Minibinder design against an EthD family reductase

The target was an EthD family reductase from Hyphomicrobiales, possibly a single domain of the protein.

Target sequence: MIRRVSFIRRKDGITRDEFEAIWTGEHAAIVRQVPGIRGIRFSMIDHLAPADIGWDGVGETWFDTIADADRAFATEPFASRLAVNRPQFIGHAHSCYIVERDPVPPSALANLEEKK

Starting binder sequence: MKSPEEELGELIKEIWEELDKDDADIEKLEELLKEFKETLEYGKKSGELSESQVEQYEYVAEVFEREIKRKKEEQQ

In silico complex, binder last:
Amino acid sequence: MIRRVSFIRRKDGITRDEFEAIWTGEHAAIVRQVPGIRGIRFSMIDHLAPADIGWDGVGETWFDTIADADRAFATEPFASRLAVNRPQFIGHAHSCYIVERDPVPPSALANLEEKK
Amino acid sequence: MKSPEEELGELIKEIWEELDKDDADIEKLEELLKEFKETLEYGKKSGELSESQVEQYEYVAEVFEREIKRKKEEQQ
Repeated sequence: MIRRVSFIRRKDGITRDEFEAIWTGEHAAIVRQVPGIRGIRFSMIDHLAPADIGWDGVGETWFDTIADADRAFATEPFASRLAVNRPQFIGHAHSCYIVERDPVPPSALANLEEKK
Repeated sequence: MKSPEEELGELIKEIWEELDKDDADIEKLEELLKEFKETLEYGKKSGELSESQVEQYEYVAEVFEREIKRKKEEQQ
């Protein structure tokens, strides 16, 4: 299983609360319907740190393979829906695929995930 | 009269239909992707696509480039 990770900065002129509402609402409703999606996590970046790091949130989606993830976000009707929805709340985004390296396995998280 | 959005959507469907074939025609795929990129550039220059729409469709073009490359390798 692979993870597609997106770093997202909100568009100018909206608050973090407005960004989160659209992201976890209408946007999540589109993303949960893409083919092959296995899981979704949206995380708001904590701004208690002394410097703005340029991002407001991190989105993670799980798929069986990179090809499945590529297709999910590049097929209709989802590509068109995302093209319309994204300008409502996203100023900039950058996405990548990650490969897990576990020097210390997160066994506690694995137990919690099994109980879902 | 077709908007850039409508034409890009139709091309997306055509490209996936061809990619899904066991004997996909690589030259056809390359022609369709060229049309996709030309339509995207027109929508960008004419202002009919927003910056965020352009970013989304540029990502889609990158996906198609990877998928066509993979299909070429599978047929060799």

All structures and binding outcomes here were predicted by computation, and none was measured in an experiment.

Trial 1 made the replacement W16->H in the binder's first helix. The tryptophan lay against target R71, A74 and T75 and hydrogen-bonded to the A74 backbone. The variant was a poorer predicted binder than the starting design, which remained the current lead. Histidine kept the same neighbors but lost the hydrogen bond, and contacts shifted elsewhere, with both gains and losses. The larger indole probably covered this patch better and held its NH within reach of the backbone.

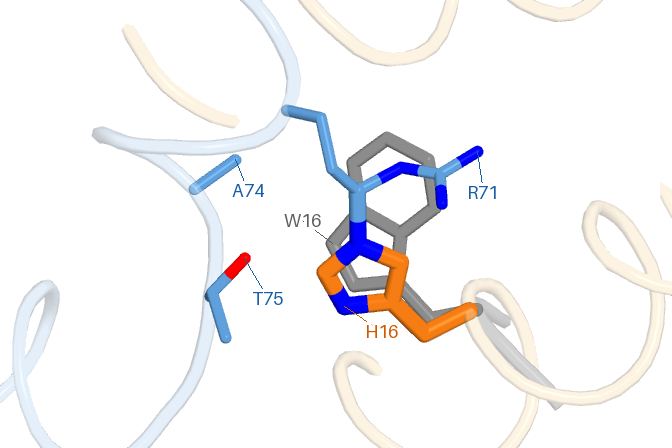
W16->H beside target R71, A74 and T75, with the old side chain in gray, the new one in orange and target residues in blue. Only one of the repeated predictions is pictured each time, with dashes for its possible hydrogen bonds; the text counts only contacts that most of the models share.

Trial 2 tested Q56->M in the third helix, where glutamine hydrogen-bonded to the backbone of target F73 and rested on A83. This gave a much poorer predicted binder, for which no reliable bound position emerged. Methionine is similar in size but has no amide, so the lost backbone bond was a likely cause.

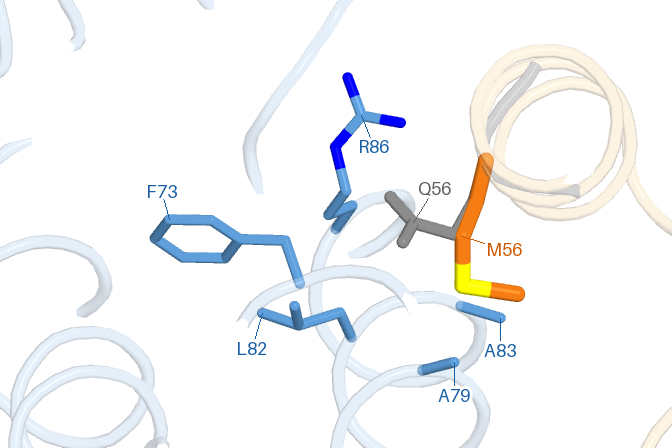
Q56->M laid onto the earlier design's pose, with target F73, A79, L82, A83 and R86.

Trial 3, R66->Y, replaced a third-helix arginine that formed a salt bridge with target D70. Predicted binding was far poorer, and the binder could not be placed with confidence. A neutral tyrosine cannot pair charges with aspartate, which suggested that the bridge helped to position the helix.

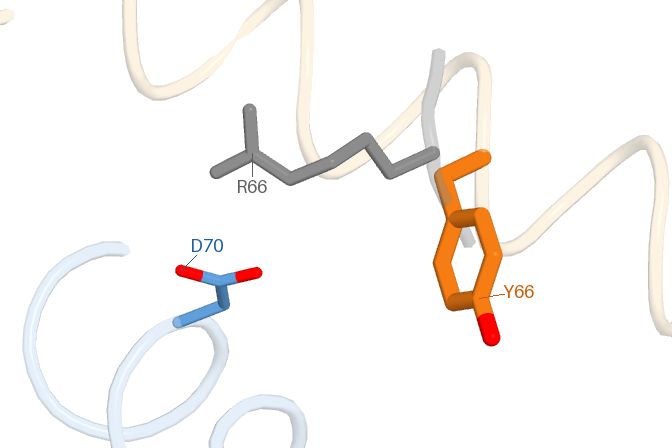
R66->Y beside target D70.

In the first helix, binder D20 made a salt bridge with target R71, and trial 4 tested D20->A. It was a much poorer predicted binder, with no dependable docking arrangement. Alanine suits a helix but has neither the charge nor the reach to engage arginine, so the loss of the pairing probably explained the result.

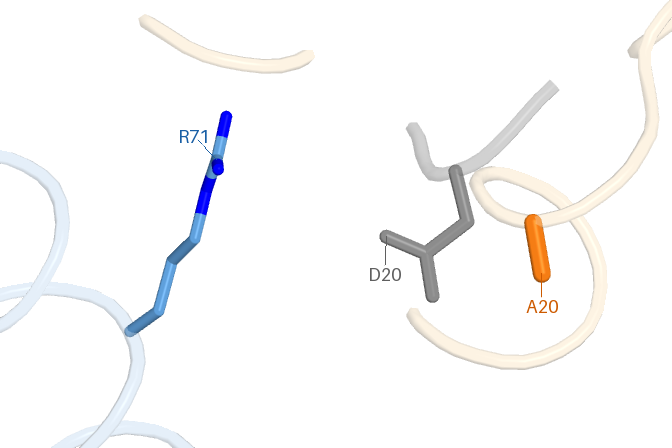
D20->A beside target R71.

Trial 5 introduced Y59->L in the third helix, where the tyrosine leaned on target R4 and F73. The result was a poorer predicted binder. Leucine only grazed R4, while binder I12 lost contact with target T75 and binder Q56 lost its bond to the F73 backbone. A short, purely nonpolar side chain may have been a poor match for a site bordered by charged residues.

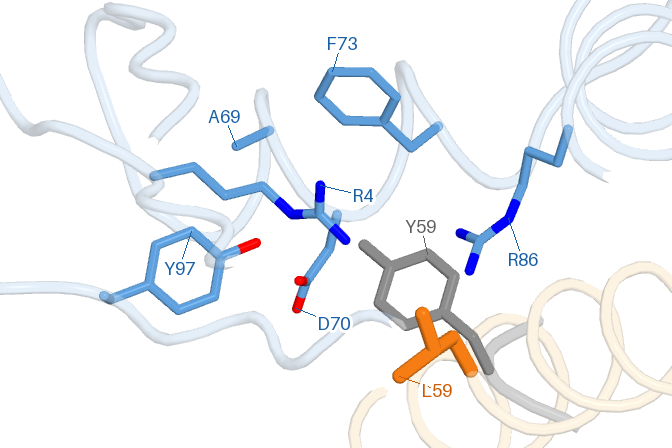
Y59->L with target R4, A69, D70, F73, R86 and Y97.

Trial 6 was K13->Y, at a first-helix lysine lying against target E76. The variant came out a far poorer predicted binder, and its placement was uncertain. Although the lysine had shown no salt bridge, a flexible, positive side chain plausibly suited the neighboring glutamate better than a rigid aromatic ring.

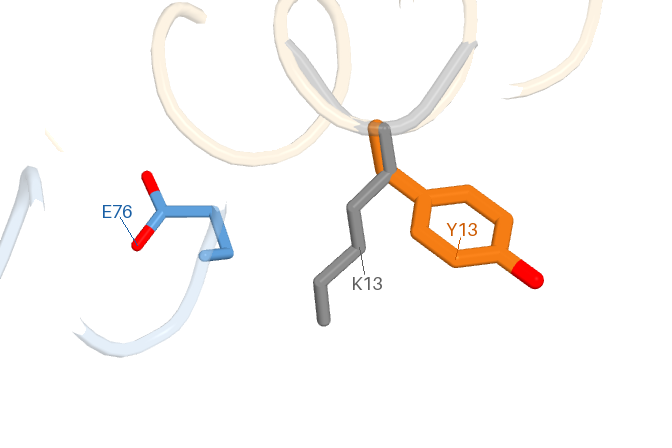
K13->Y laid onto the earlier design's pose, beside target E76.

Trial 7 made E5->M near the start of the first helix, where the glutamate only brushed target V84. This was a much better predicted binder and replaced the starting design as the current lead. Methionine settled against target A83. Binder Q53 gained a hydrogen bond to the A83 backbone and a contact with P87, binder Q56 moved a backbone bond from F73 to A79, and binder Y59 left F73. Exchanging a charge for a hydrophobic chain beside the nonpolar A83 and V84 probably helped both helices to seat.

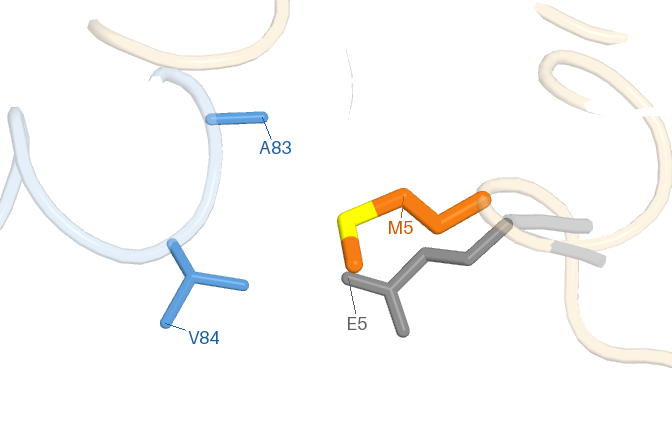
E5->M beside target A83 and V84.

Trial 8 applied I12->D to the new lead, at a first-helix isoleucine nestled against target T75 and E76. Predicted binding became much poorer, and no trustworthy complex was obtained. Aspartate removed hydrophobic surface and put a negative charge near E76, either of which could have been responsible.

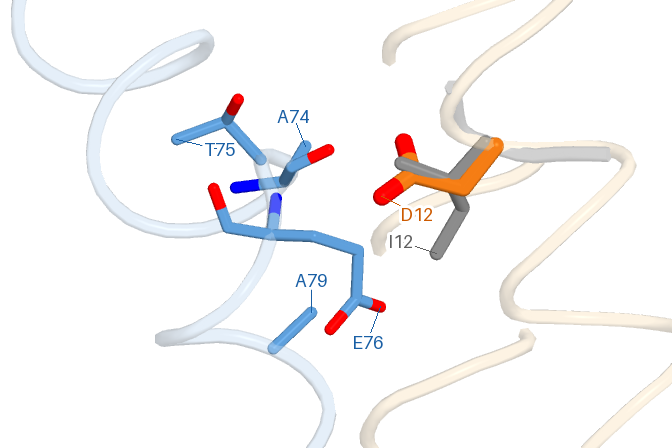
I12->D laid onto the earlier design's pose, with target A74, T75, E76 and A79.

Trial 9 tested Q56->M again, this time with M5 present. The glutamine now hydrogen-bonded to the backbones of target A79 and A83 and touched L82, A83 and R86. The variant was a far poorer predicted binder than the current lead and lacked a well-defined binding mode. Even among largely nonpolar neighbors, methionine apparently could not make up for the amide's backbone bonds.

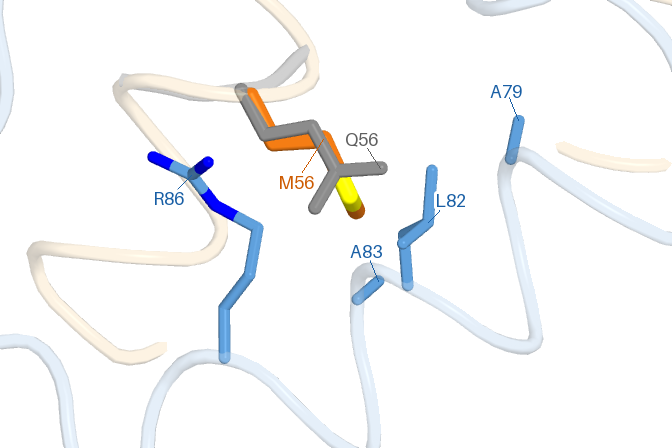
Q56->M laid onto the earlier design's pose, with target A79, L82, A83 and R86.

Trial 10, S52->M, changed a serine at the start of the third helix that had only slight contact with target R86, P87 and I90. A better predicted binder resulted, and it became the current lead, carrying M5 and M52. The methionine lay against R86, P87, I90 and H92, although binder Y59 drew away from target R4. The longer chain probably covered hydrophobic surface that serine was too short to reach.

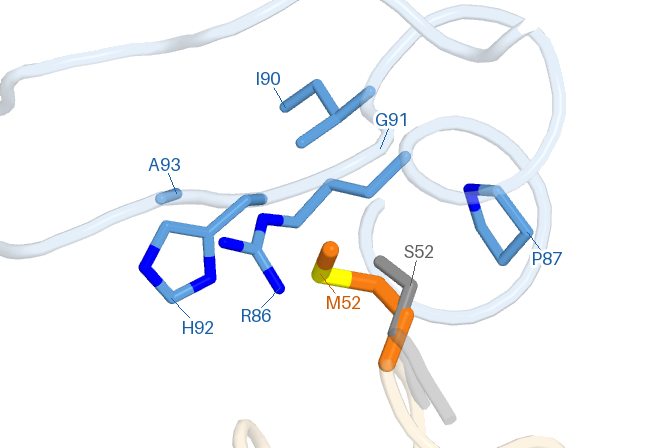
S52->M with target R86, P87, I90, G91, H92 and A93.

Trial 11 tested Q53->W at the next position, where glutamine hydrogen-bonded to the backbone of target A83 and touched A83 and P87. It proved a much poorer predicted binder. Tryptophan spread over S80, A83 and V84 without the hydrogen bond. Binder Q56 and Y59 regained contact with target F73, but binder M5, I12 and K13 lost their contacts with A83, T75 and E76, respectively. The bulky ring seemed to have crowded the first helix out of place.

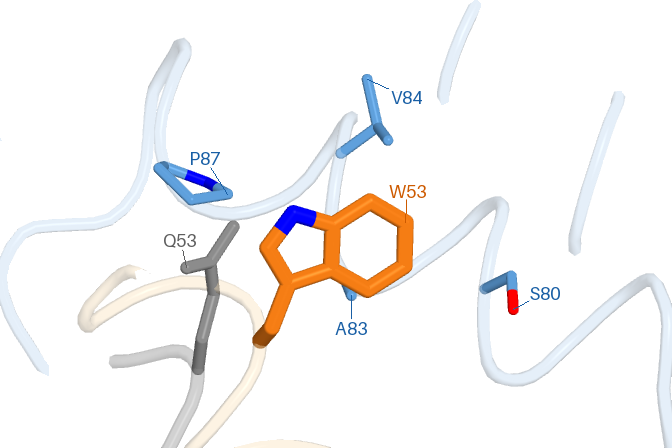
Q53->W with target S80, A83, V84 and P87.

Trial 12 replaced the same glutamine, with its bond to the target A83 backbone, by Q53->V. This was a poorer predicted binder than the current lead, though by a smaller margin. Valine touched only A83. Binder M5 slid to target S80 and V84 and binder Y57 gained a bond to S80, while M52 lost target H92 and Q56 lost its bond to A79. Both replacements at position 53 gave up the backbone bond, which likely mattered, and tryptophan's bulk may have added to the cost.

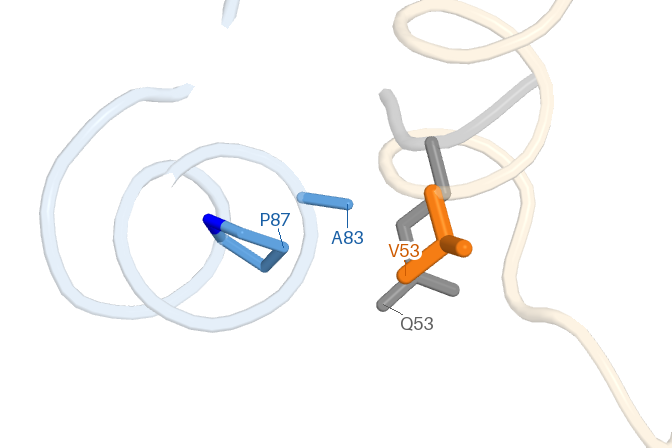
Q53->V beside target A83 and P87.

Trial 13 made Y59->R. In the current lead, this tyrosine hydrogen-bonded to target D70 and Y97. The variant was a better predicted binder and took over as the lead, keeping M5 and M52. Arginine made no persistent contact with the target, and binder M52 lost target H92, so the contacts did not explain the gain. A positive charge in the vicinity of D70, which leucine had not offered, was one possible reason.

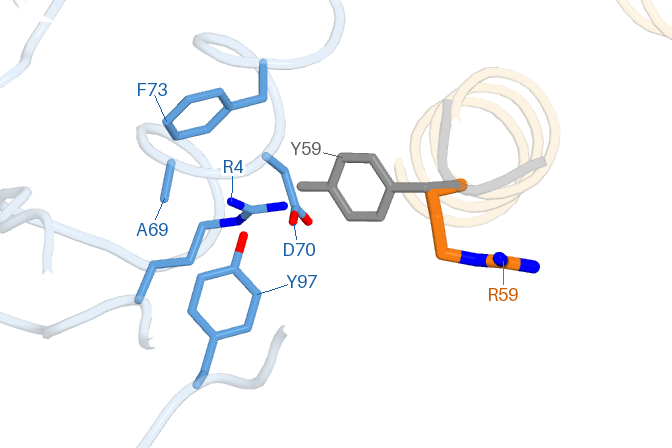
Y59->R with target R4, A69, D70, F73 and Y97.

Trial 14 was F64->Q, at a third-helix phenylalanine that just skimmed target A74. Predicted binding was about the same, and the current lead was kept. Glutamine had no lasting contact with the target, consistent with a position that contributed little to the interface.

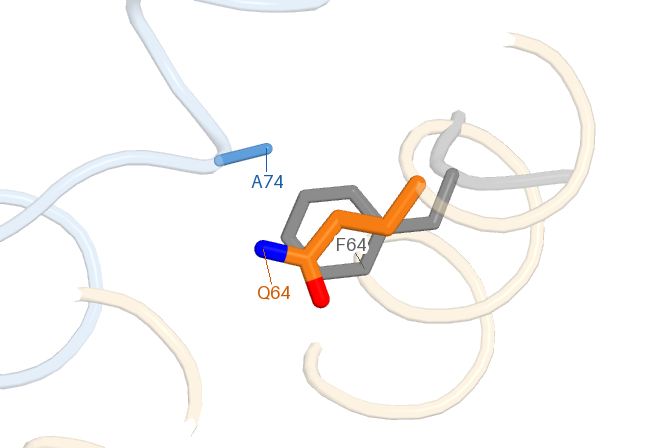
F64->Q near target A74.

Trial 15 introduced V63->N in the third helix, where valine sat against target D70 and A74. The outcome was a far poorer predicted binder. The binder adopted a different pose, in which asparagine hydrogen-bonded to the A74 backbone and to E76, also resting against the latter. These bonds apparently did not compensate for losing the compact nonpolar fit that had supported the earlier arrangement.

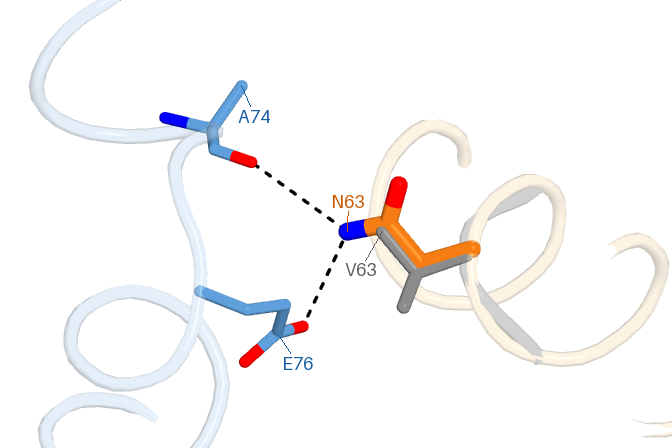
V63->N with the old binder laid onto the new pose, beside target A74 and E76.

Trial 16 tested I12->Y, at the isoleucine still lying against target T75 and E76. It gave a much poorer predicted binder whose position on the target was unresolved. Since both a small charged residue and a large aromatic one had fared badly here, the site probably required an aliphatic side chain of about isoleucine's size.

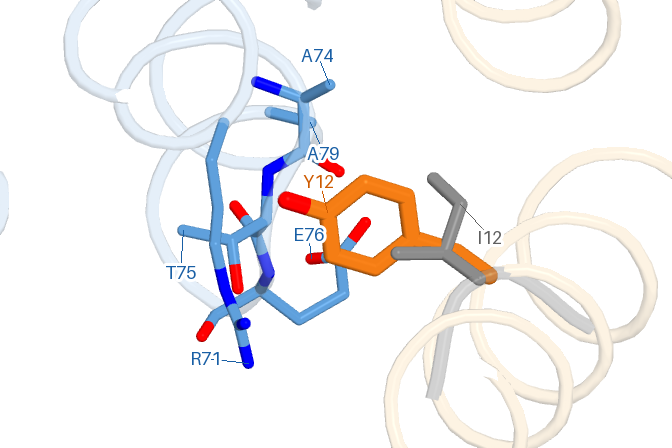
I12->Y laid onto the earlier design's pose, with target R71, A74, T75, E76 and A79.

The best design overall was the lead from trial 13, combining E5->M, S52->M and Y59->R. It was a much better predicted binder than the starting design, and its interface was modelled with confidence.

Final binder sequence: MKSPMEELGELIKEIWEELDKDDADIEKLEELLKEFKETLEYGKKSGELSEMQVEQYERVAEVFEREIKRKKEEQQ

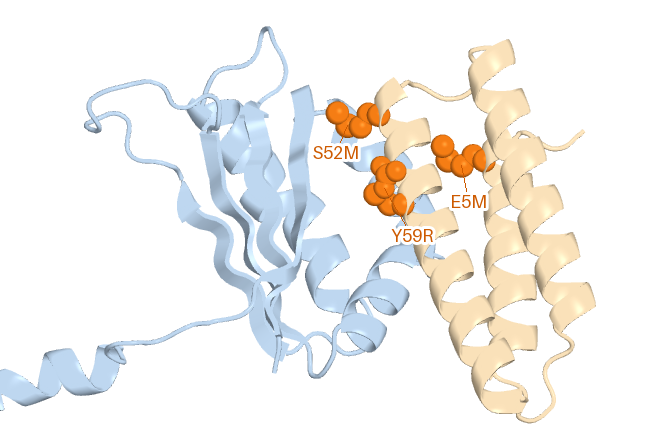
The whole final complex, with the target in pale blue, the binder in pale orange and the side chains that differ from the start as orange spheres.

The predictions favored a binder whose first and third helices covered the target from D70 to G91. Salt bridges from binder D20 to target R71 and from binder R66 to target D70 held one end. Hydrogen bonds to the target backbone came from W16 (to A74), Q53 (to A83) and Q56 (to A79 and A83), favoring a large indole at the first position and amides at the other two. Aliphatic side chains suited binder positions 12, against target T75 and E76, and 63, against D70 and A74, and lysine suited position 13 beside E76. Binder Y57 and V60 also touched target A83 and A74, respectively, but were never varied.

At the edges, the predictions favored methionine at binder position 5, on target A83, and at 52, on the patch around P87 and I90. Arginine was preferred at 59 despite making no stable contact, and 64 tolerated glutamine. They argued against removing either salt bridge, trading the backbone hydrogen bonds for hydrophobic contact, placing bulky aromatics at 12, 13 or 53, shortening 59 to leucine, or putting small polar residues at 12 or 63.